# A nanobody against a SnoaL-like domain protein from Cytophagales

The target is a SnoaL-like domain-containing protein from Cytophagales, and the sequence used may represent a single domain of it.

Target sequence: MTTQEVATQWAEYCRTGQMDKAQQELYSKDCVSLEMEGAQGFPQRVEGIEGIAEKGRQWEGMVEEFHGVEIEGPIVAGNHFTATMKMDITMKGQPRGIDEEIALYRVENGKIVSEQFFYAV

The starting binder, a 121-residue nanobody (VHH): QVQLVESGGGLVQAGGSLRLSCTASGYTKGLFVMAWYRQAPGKERELVAAISNLQDTAYADSVKGRFTISRDNTKNTVSLQMDSLKPEDTAVYYCNAGKSMFSSSPEYNFWGQGTQVTVSS

Modelled complex:
């Protein structure tokens, strides 16, 4: 798969609630997940698809209600792609709000080898 | 806490059509995605089509151009129009609804009991 094909398939899975399928099909087993320095609630670096899946389950457990997601992009450059994600979400114990982030992905040999997220802290 | 009831399965000759329907009831607040999966004997369950609360859709390659998923958010009903049916479409079709960006967590994903579709030559 080309980087553009990976990005297109990733966006389809994200928009239709299939992020675990994206991780199964599009991610390298050794993929690295990166959060911003100083972010709370999750490790700055997680290595491997099993750790990434566990992070997703932990995030799910913090959600009261997920109202939807809007994805802009993806925008592809070389072996990277990026998108914005606007999640309309009610976290447990919090009011409903919009969580907005930039997601950046690196692709090698047709697989996502890193994911990195940027958001307001 | 979400119950899904499928209908519309049956026996049909190759080249024919069927329409599956599924209605969600119970605590239906926050249904992000509704989907149809299928499982043929001896095979893994596979996604057939998905539709989000924003009407974004995804289809398995094997059904593109033949199947159409649709969703009524006010009635929490998802339908699958299946045209140009082939014997390889024979399977139990399962309704799925999810309250998450992930499809695998049992706390946030709900399944119907399934409806048999049999396509004879």
């Amino acid at each position: 798969m080309t980087t553009q094909e990976v990005a297109t398939q990733w966006a389809e899975y994200c928009r239709t609630g299939q992020m675990d399928k994206a991780q199964q099909e599009l991610y390298s087993k050794d993929c690295v997940s990166l959060e911003m320095e100083g972010a709370q609630g999750f490790p700055q670096r997680v290595e491997g698809i099993e750790g990434i899946a566990e992070k997703g389950r932990q995030w799910e457990g913090m959600v009261e209600e997920f109202h939807g997601v809007e994805i802009e992009g993806p925008i592809v450059a070389g072996n990277h792609f990026t998108a914005t994600m606007k999640m309309d979400i009610t976290m447990k114990g919090q009011p409903r709000g919009i969580d907005e982030e930039i997601a950046l992905y690196r692709v090698e040999n047709g697989k996502i080898v890193s994911e990195q997220f940027f958001y307001a802290v | 806490q979400v119950q899904l009831v499928e209908s519309g399965g049956g026996l049909v000759q190759a080249g024919g059509s069927l329409r599956l329907s599924c209605t969600a009831s119970g605590y239906t607040k926050g249904l992000f995605v509704m989907a149809w999966y299928r499982q043929a004997p001896g095979k893994e369950r596979e996604l057939v089509a998905a539709i989000s609360n924003l009407q974004d859709t995804a289809y398995a390659d094997s059904v593109k151009g033949r199947f159409t998923i649709s969703r009524d958010n006010t009635k929490n009903t998802v339908s699958l129009q299946m045209d140009s049916l082939k014997p390889e479409d024979t399977a139990v079709y399962y309704c799925n609804a999810g309250k998450s960006m992930f499809s695998s967590s049992p706390e946030y994903n709900f399944w119907g009991q399934g409806t048999q579709v049999t396509v004879s030559s």

The site on the target combines a helical stretch from Gln9 to Gln23, interrupted by a loop at Gly17 and Gln18, with a helix bearing Gly56, Trp59 and Glu60 and a strand running from Glu65 to Glu70. Nanobody residues are numbered sequentially along the chain, without an antibody numbering scheme.

All structures and effects come from comparing predicted complexes, and none is measured. Each mutant is built on the working design, the best one up to that point, and judged against it.

## The phenylalanines of CDR3 and CDR1

F102L is predicted to destabilize the complex severely. In the working design, Phe102 of CDR3 lies against the target's Met19, Asp20, Gly56, Trp59 and Glu60. The mutant cannot be placed on the target with confidence, so the leucine's contacts are unknown. Leucine stays hydrophobic but gives up the broad, flat ring, which probably suits a surface formed by a tryptophan, a methionine and the exposed backbone of a glycine. Phe102 is kept.

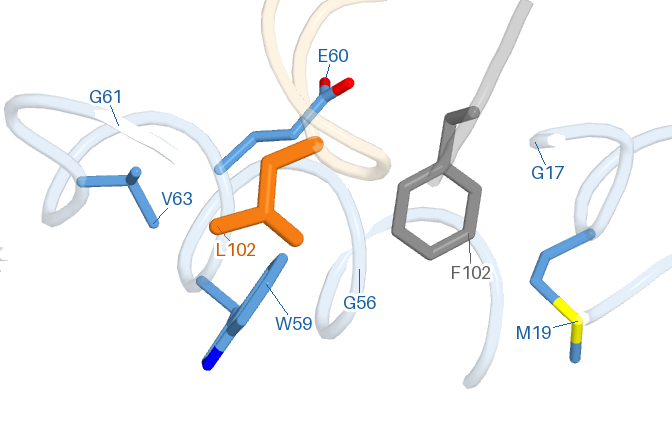
F102L, with the mutant laid onto the earlier pose near target Met19, Gly56, Trp59 and Glu60; in all close-ups the old side chain is gray, the new one orange and the target's residues blue. Dashes in these pictures mark polar contacts in a single prediction; some don't hold up in repeat predictions, and the text doesn't count them.

With F32V, in CDR1, the modelled interface deteriorates sharply. The binder's Phe32 spans target Gly17 in the loop and Phe66, Gly68 and Val69 in the strand, whereas the valine mutant has no reliable binding mode. Glycines leave room for a large side chain to approach the backbone, and a short, branched valine is presumably unable to fill that room.

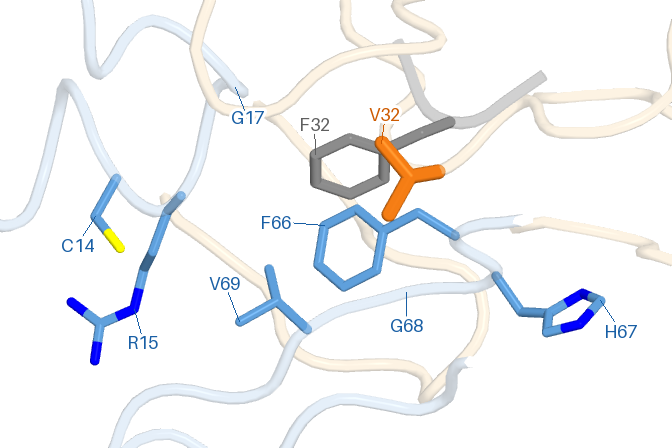
F32V in close-up, with target Gly17, Phe66, Gly68 and Val69 among the residues drawn.

F32L is also predicted to bind worse, though by less. The binder's Leu32 still meets target Phe66 and Gly68 but no longer reaches Gly17 or Val69. Nearby, binder Met101 trades its contact with target Met87 for one with Cys14. Valine, leucine and phenylalanine rank in order of size, which suggests that this position needs enough reach to bridge loop and strand. Phe32 stays.

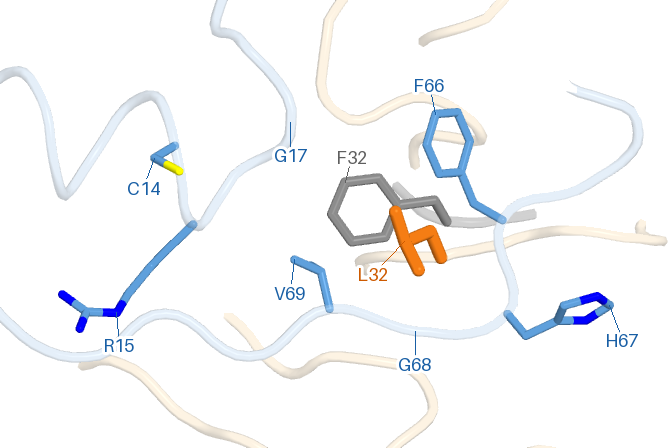
F32L, shown with target Gly17 and the stretch from Phe66 to Val69.

## Around target Asp20 and Thr16

The double mutant S52K/S103A is predicted to bind far worse. Ser52 in CDR2 only grazes target Arg15, while Ser103 in CDR3 hydrogen-bonds to target Asp20 through both backbone and side chain. No dependable pose emerges for the mutant. Lysine could bring an unwelcome positive charge close to Arg15, and alanine lacks the hydroxyl that serves Asp20. Either or both could be responsible, and neither substitution is retained.

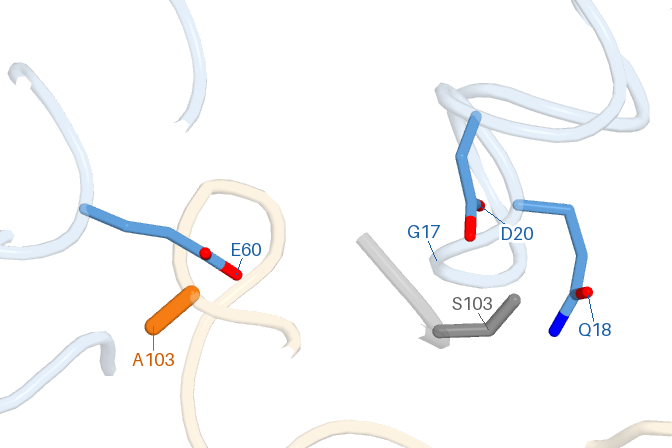
S103A, with the mutant laid onto the earlier pose beside target Gly17, Gln18, Asp20 and Glu60.

V33T leaves the modelled interface about as good as before. Val33 in CDR1 rests against target Thr16, and the similarly shaped threonine keeps that contact while adding a hydrogen bond to the Thr16 backbone. Elsewhere, binder Ala58 loses touch with target Glu12. The new bond may do little more than repay the cost of taking a hydroxyl out of water. The working design keeps Val33.

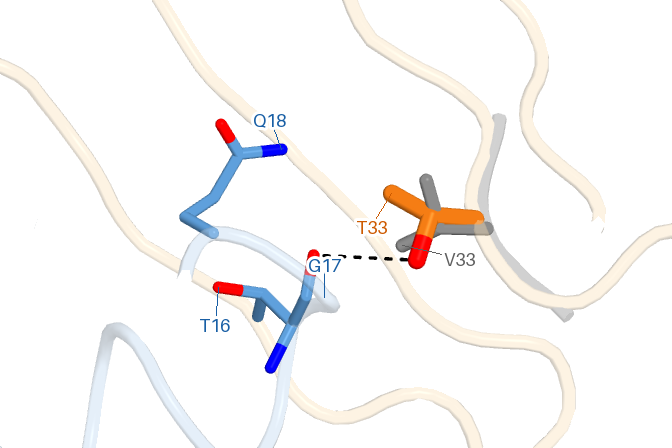
V33T next to target Thr16, Gly17 and Gln18.

## Positions 101 and 102 of CDR3, with substitutions in CDR2

M101L is predicted to stabilize the complex. The binder's Met101 forms backbone-to-backbone hydrogen bonds with target Gln18 and Met19, and its side chain lies among Met19, Phe66 and Met87. Leucine preserves the backbone pairing and the contacts with Met19 and Phe66, gives up Met87, and picks up Trp59 and Val69. Its branched, less flexible side chain appears to fit this hydrophobic pocket better. The gain comes even though the framework residues Tyr37 and Leu47 lose their interactions with target Gln18. This mutant becomes the working design.

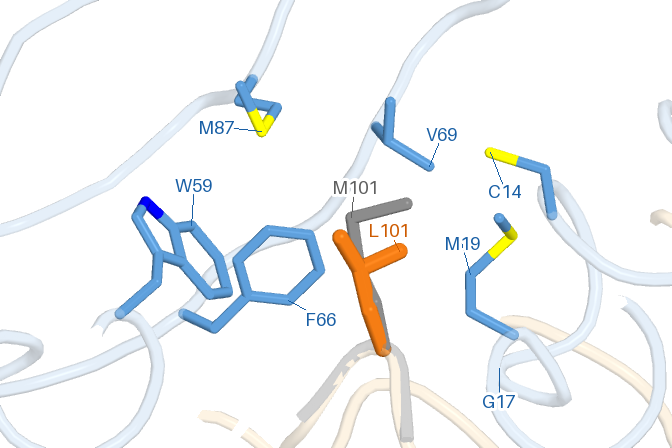
M101L among target Cys14, Met19, Trp59, Phe66, Val69 and Met87.

The modelled interface deteriorates greatly with F102Y. The binder's Tyr102 touches the same target residues as the phenylalanine: Met19, Asp20, Gly56, Trp59 and Glu60. Binder Tyr37 regains its hydrogen bond to target Gln18, while binder Leu101 loses its side-chain contact with target Met19. These small shifts do not explain so large a drop. One possibility is that the added hydroxyl, which shows no hydrogen bond to the target, is crowded or poorly solvated. An aromatic ring alone seems not to be enough, and Phe102 remains.

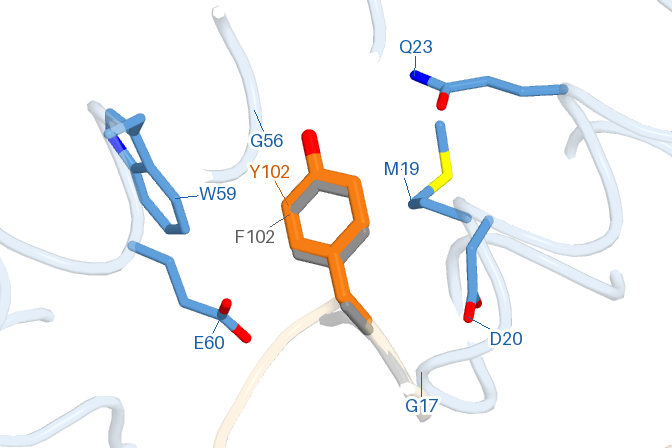
F102Y, drawn with target Met19, Asp20, Gln23, Gly56, Trp59 and Glu60.

A58F/L101A is predicted to destabilize the complex heavily, and the mutant finds no trustworthy placement. In the working design, Ala58 of CDR2 sits against target Glu12 and Thr16, where a rigid phenyl ring might be too bulky. Alanine at binder position 101 would leave largely empty the pocket lined by target Met19, Trp59, Phe66 and Val69. The two effects cannot be separated, and the pair is dropped.

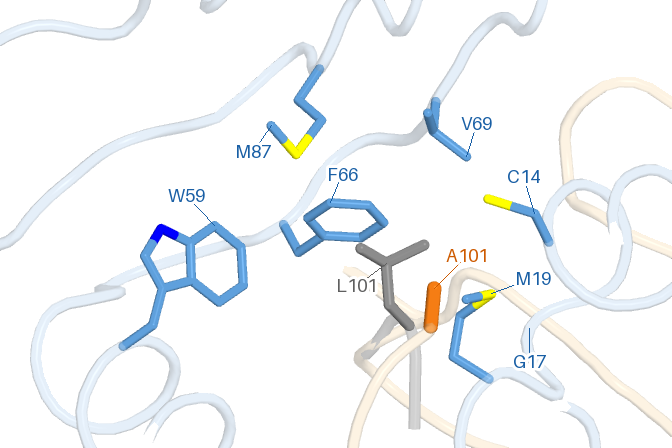
L101A, with target Met19, Trp59, Phe66 and Val69 among the surrounding residues.

A58T/L101S is likewise predicted to bind much worse, again with no reliable pose. Threonine is a modest enlargement of binder Ala58 beside target Glu12 and Thr16, whereas serine replaces binder Leu101 with a small polar group in hydrophobic surroundings. Both double mutants strip the large side chain from position 101, which makes that loss the simplest shared explanation, although neither isolates it. Ala58 and Leu101 stay in place.

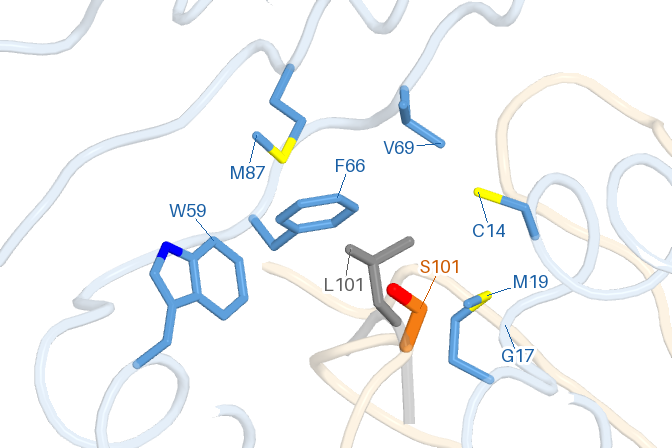
L101S, shown against target Met19, Trp59, Phe66, Val69 and Met87.

For D56V/F102I, the modelled interface deteriorates drastically and the binding mode is left uncertain. Asp56 in CDR2 lies against target Arg15, and valine removes a negative charge that may complement the arginine. Isoleucine at binder position 102 removes the ring that covers target Gly56 and Trp59. The earlier leucine mutant suggests that losing the ring could be enough, so this result says little about position 56. Neither substitution is carried forward.

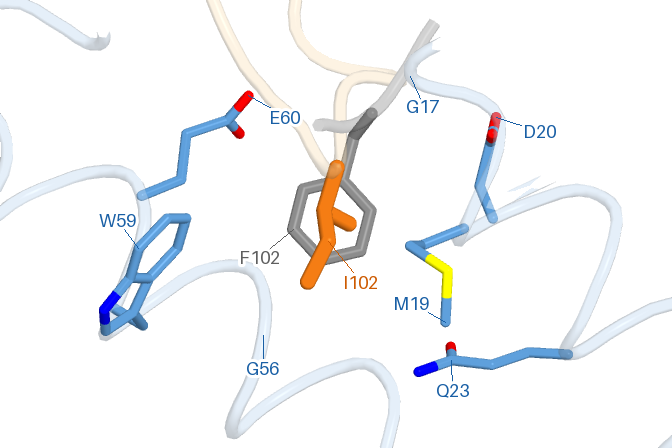
F102I in the neighbourhood of target Met19, Asp20, Gly56, Trp59 and Glu60.

## The Gly17 loop and the helix before it

With G98N, the modelled interface improves. Gly98, near the start of CDR3, has no consistent contact with the target, but asparagine reaches the backbone of target Gly17 and hydrogen-bonds to it. A short amide is well suited to an exposed peptide group, and here it adds a bond without displacing other contacts. Replacing glycine may also stiffen CDR3. Asn98 joins Leu101 in the working design.

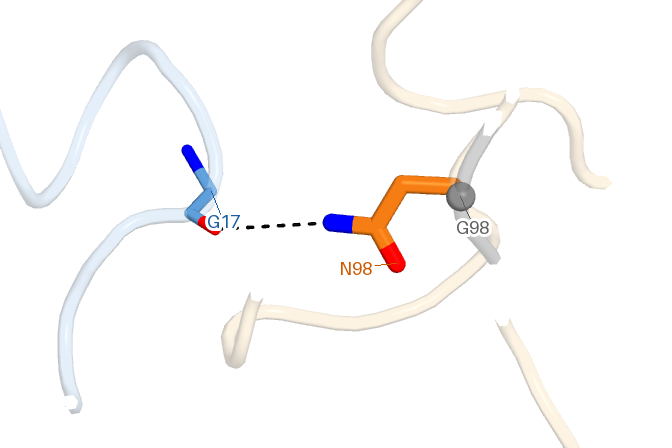
G98N beside target Gly17.

A50S is predicted to bind worse. Ala50 in CDR2 makes only glancing contact with target Thr16, and serine brushes Thr16 and Gln18 without forming a hydrogen bond to either. The contacts offer little explanation, though a partly buried hydroxyl with no partner would carry a cost. Ala50 is retained.

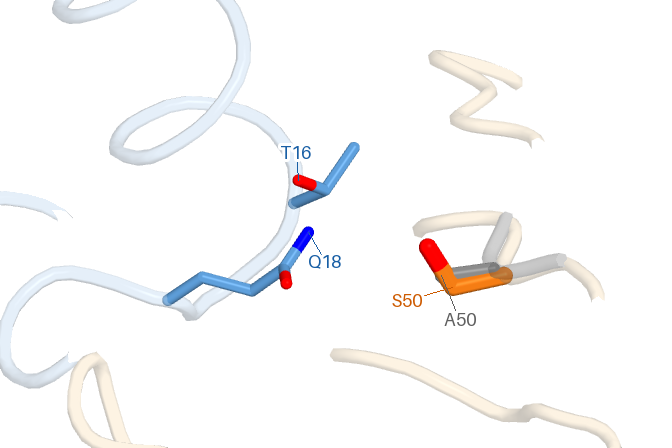
A50S with target Thr16 and Gln18.

A58K, in CDR2, is predicted to destabilize the complex to a large degree. The binder's Ala58 touches target Glu12 and Thr16, but the lysine holds no lasting contact with the target, and the nanobody shifts to a different pose. A salt bridge to Glu12 might seem likely from the chemistry, yet none appears. The charged tip may be hard to accommodate on this helix, which also carries Arg15, although the change of pose makes any local explanation tentative. The working design is unchanged.

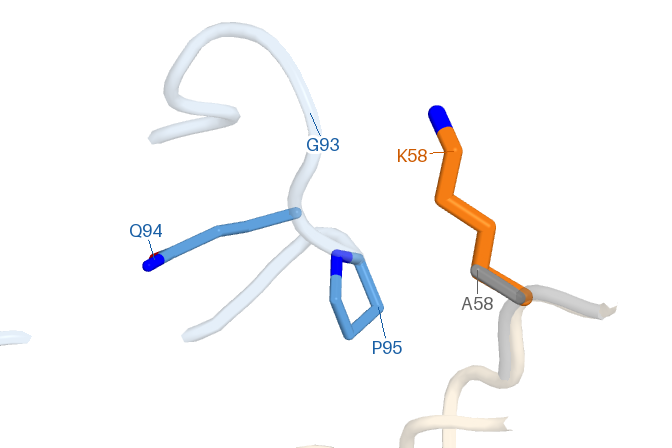
A58K, with the old binder laid onto the new pose and target Gly93, Gln94 and Pro95 drawn.

A50W/N98L is predicted to bind far worse, and no credible pose is found. Tryptophan puts the largest side chain where binder Ala50 is already close to target Thr16, so it may clash. Leucine at binder position 98 cannot make the asparagine's side-chain hydrogen bond to the backbone of target Gly17. The loss cannot be assigned to one substitution, and both are discarded.

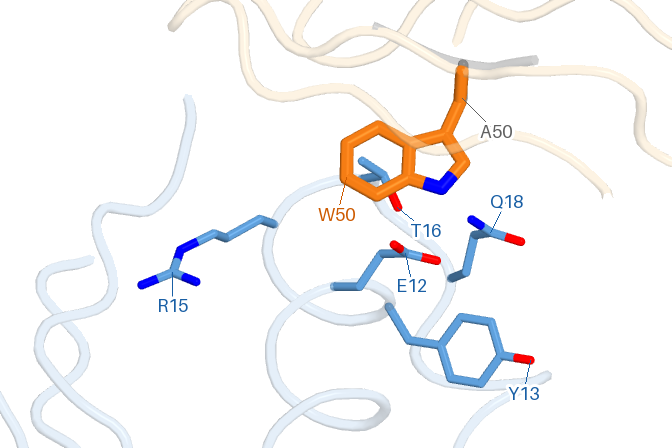
A50W, with the mutant laid onto the earlier pose near target Glu12, Tyr13, Arg15, Thr16 and Gln18.

A58M/S105N is predicted to stabilize the complex. The binder's Met58 keeps the alanine's contact with target Glu12 and exchanges Thr16 for Tyr13, an aromatic surface that a flexible, uncharged side chain can plausibly settle against. In CDR3, Asn105 hydrogen-bonds to target Glu60, as Ser105 does before the substitution.

The rest of the interface adjusts as well. Binder Ala50 now sits firmly against target Thr16, and the backbone of binder Gly30 takes over from Tyr27 in hydrogen-bonding to target Glu65. Binder Ser103 loses a backbone pairing with target Gly17, and binder Tyr108 loses its bond to the backbone of target Glu60. Since the substitutions arrive together, the gain belongs to the pair, and both are carried forward.

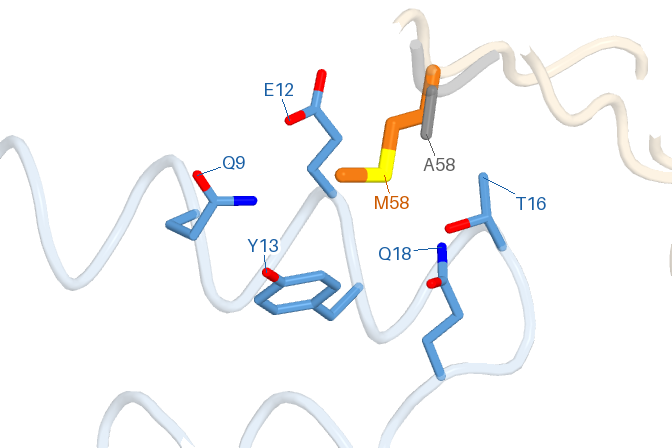
A58M alongside target Gln9, Glu12, Tyr13, Thr16 and Gln18.

## The resulting complex

The best design overall is this last mutant, which carries A58M/G98N/M101L/S105N. It is predicted to bind far better than the starting nanobody, and its interface is modelled with confidence.

Final sequence: QVQLVESGGGLVQAGGSLRLSCTASGYTKGLFVMAWYRQAPGKERELVAAISNLQDTMYADSVKGRFTISRDNTKNTVSLQMDSLKPEDTAVYYCNANKSLFSSNPEYNFWGQGTQVTVSS

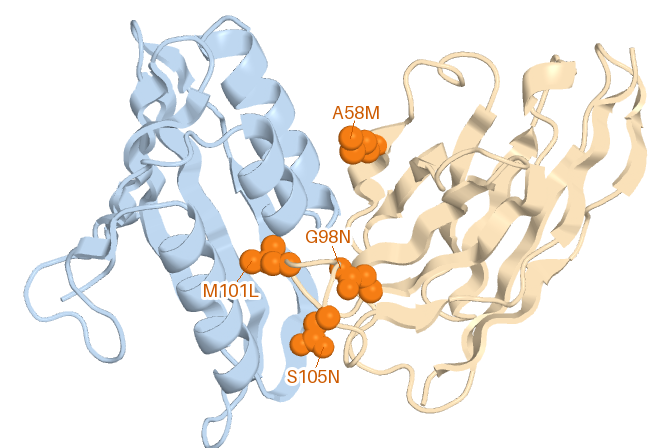
The whole final complex, with the target in pale blue, the binder in pale orange and the side chains that differ from the start as orange spheres.

## What this target wants from a binder

The predictions favor a hydrophobic core built on binder positions 32, 101 and 102. Phenylalanine at 32 bridges target Gly17 and the strand around Phe66, where smaller aliphatic residues do worse. Leucine at 101 is preferred to methionine in the pocket formed by target Met19, Trp59, Phe66 and Val69, with its backbone paired to Gln18 and Met19. Position 102, against target Gly56 and Trp59, favors phenylalanine strongly over both leucine and tyrosine.

Around this core, the models favor small, neutral hydrogen-bonding side chains. The clearest case is binder Asn98, directed at the backbone of target Gly17. Binder Ser103 and Ser104 engage target Asp20, and binder Ser100 and Asn105 engage target Glu60, though their separate contributions are untested. Facing the target helix that carries Glu12 and Thr16, the binder does well with alanine at 50, valine or threonine at 33, and methionine at 58 when accompanied by Asn105.

The predictions argue against shrinking either phenylalanine, adding a hydroxyl at binder position 50 or 102, and placing lysine at 58. Small residues at 101, lysine at 52, alanine at 103, tryptophan at 50 and leucine at 98 also deserve caution, though the evidence against them comes only from double mutants.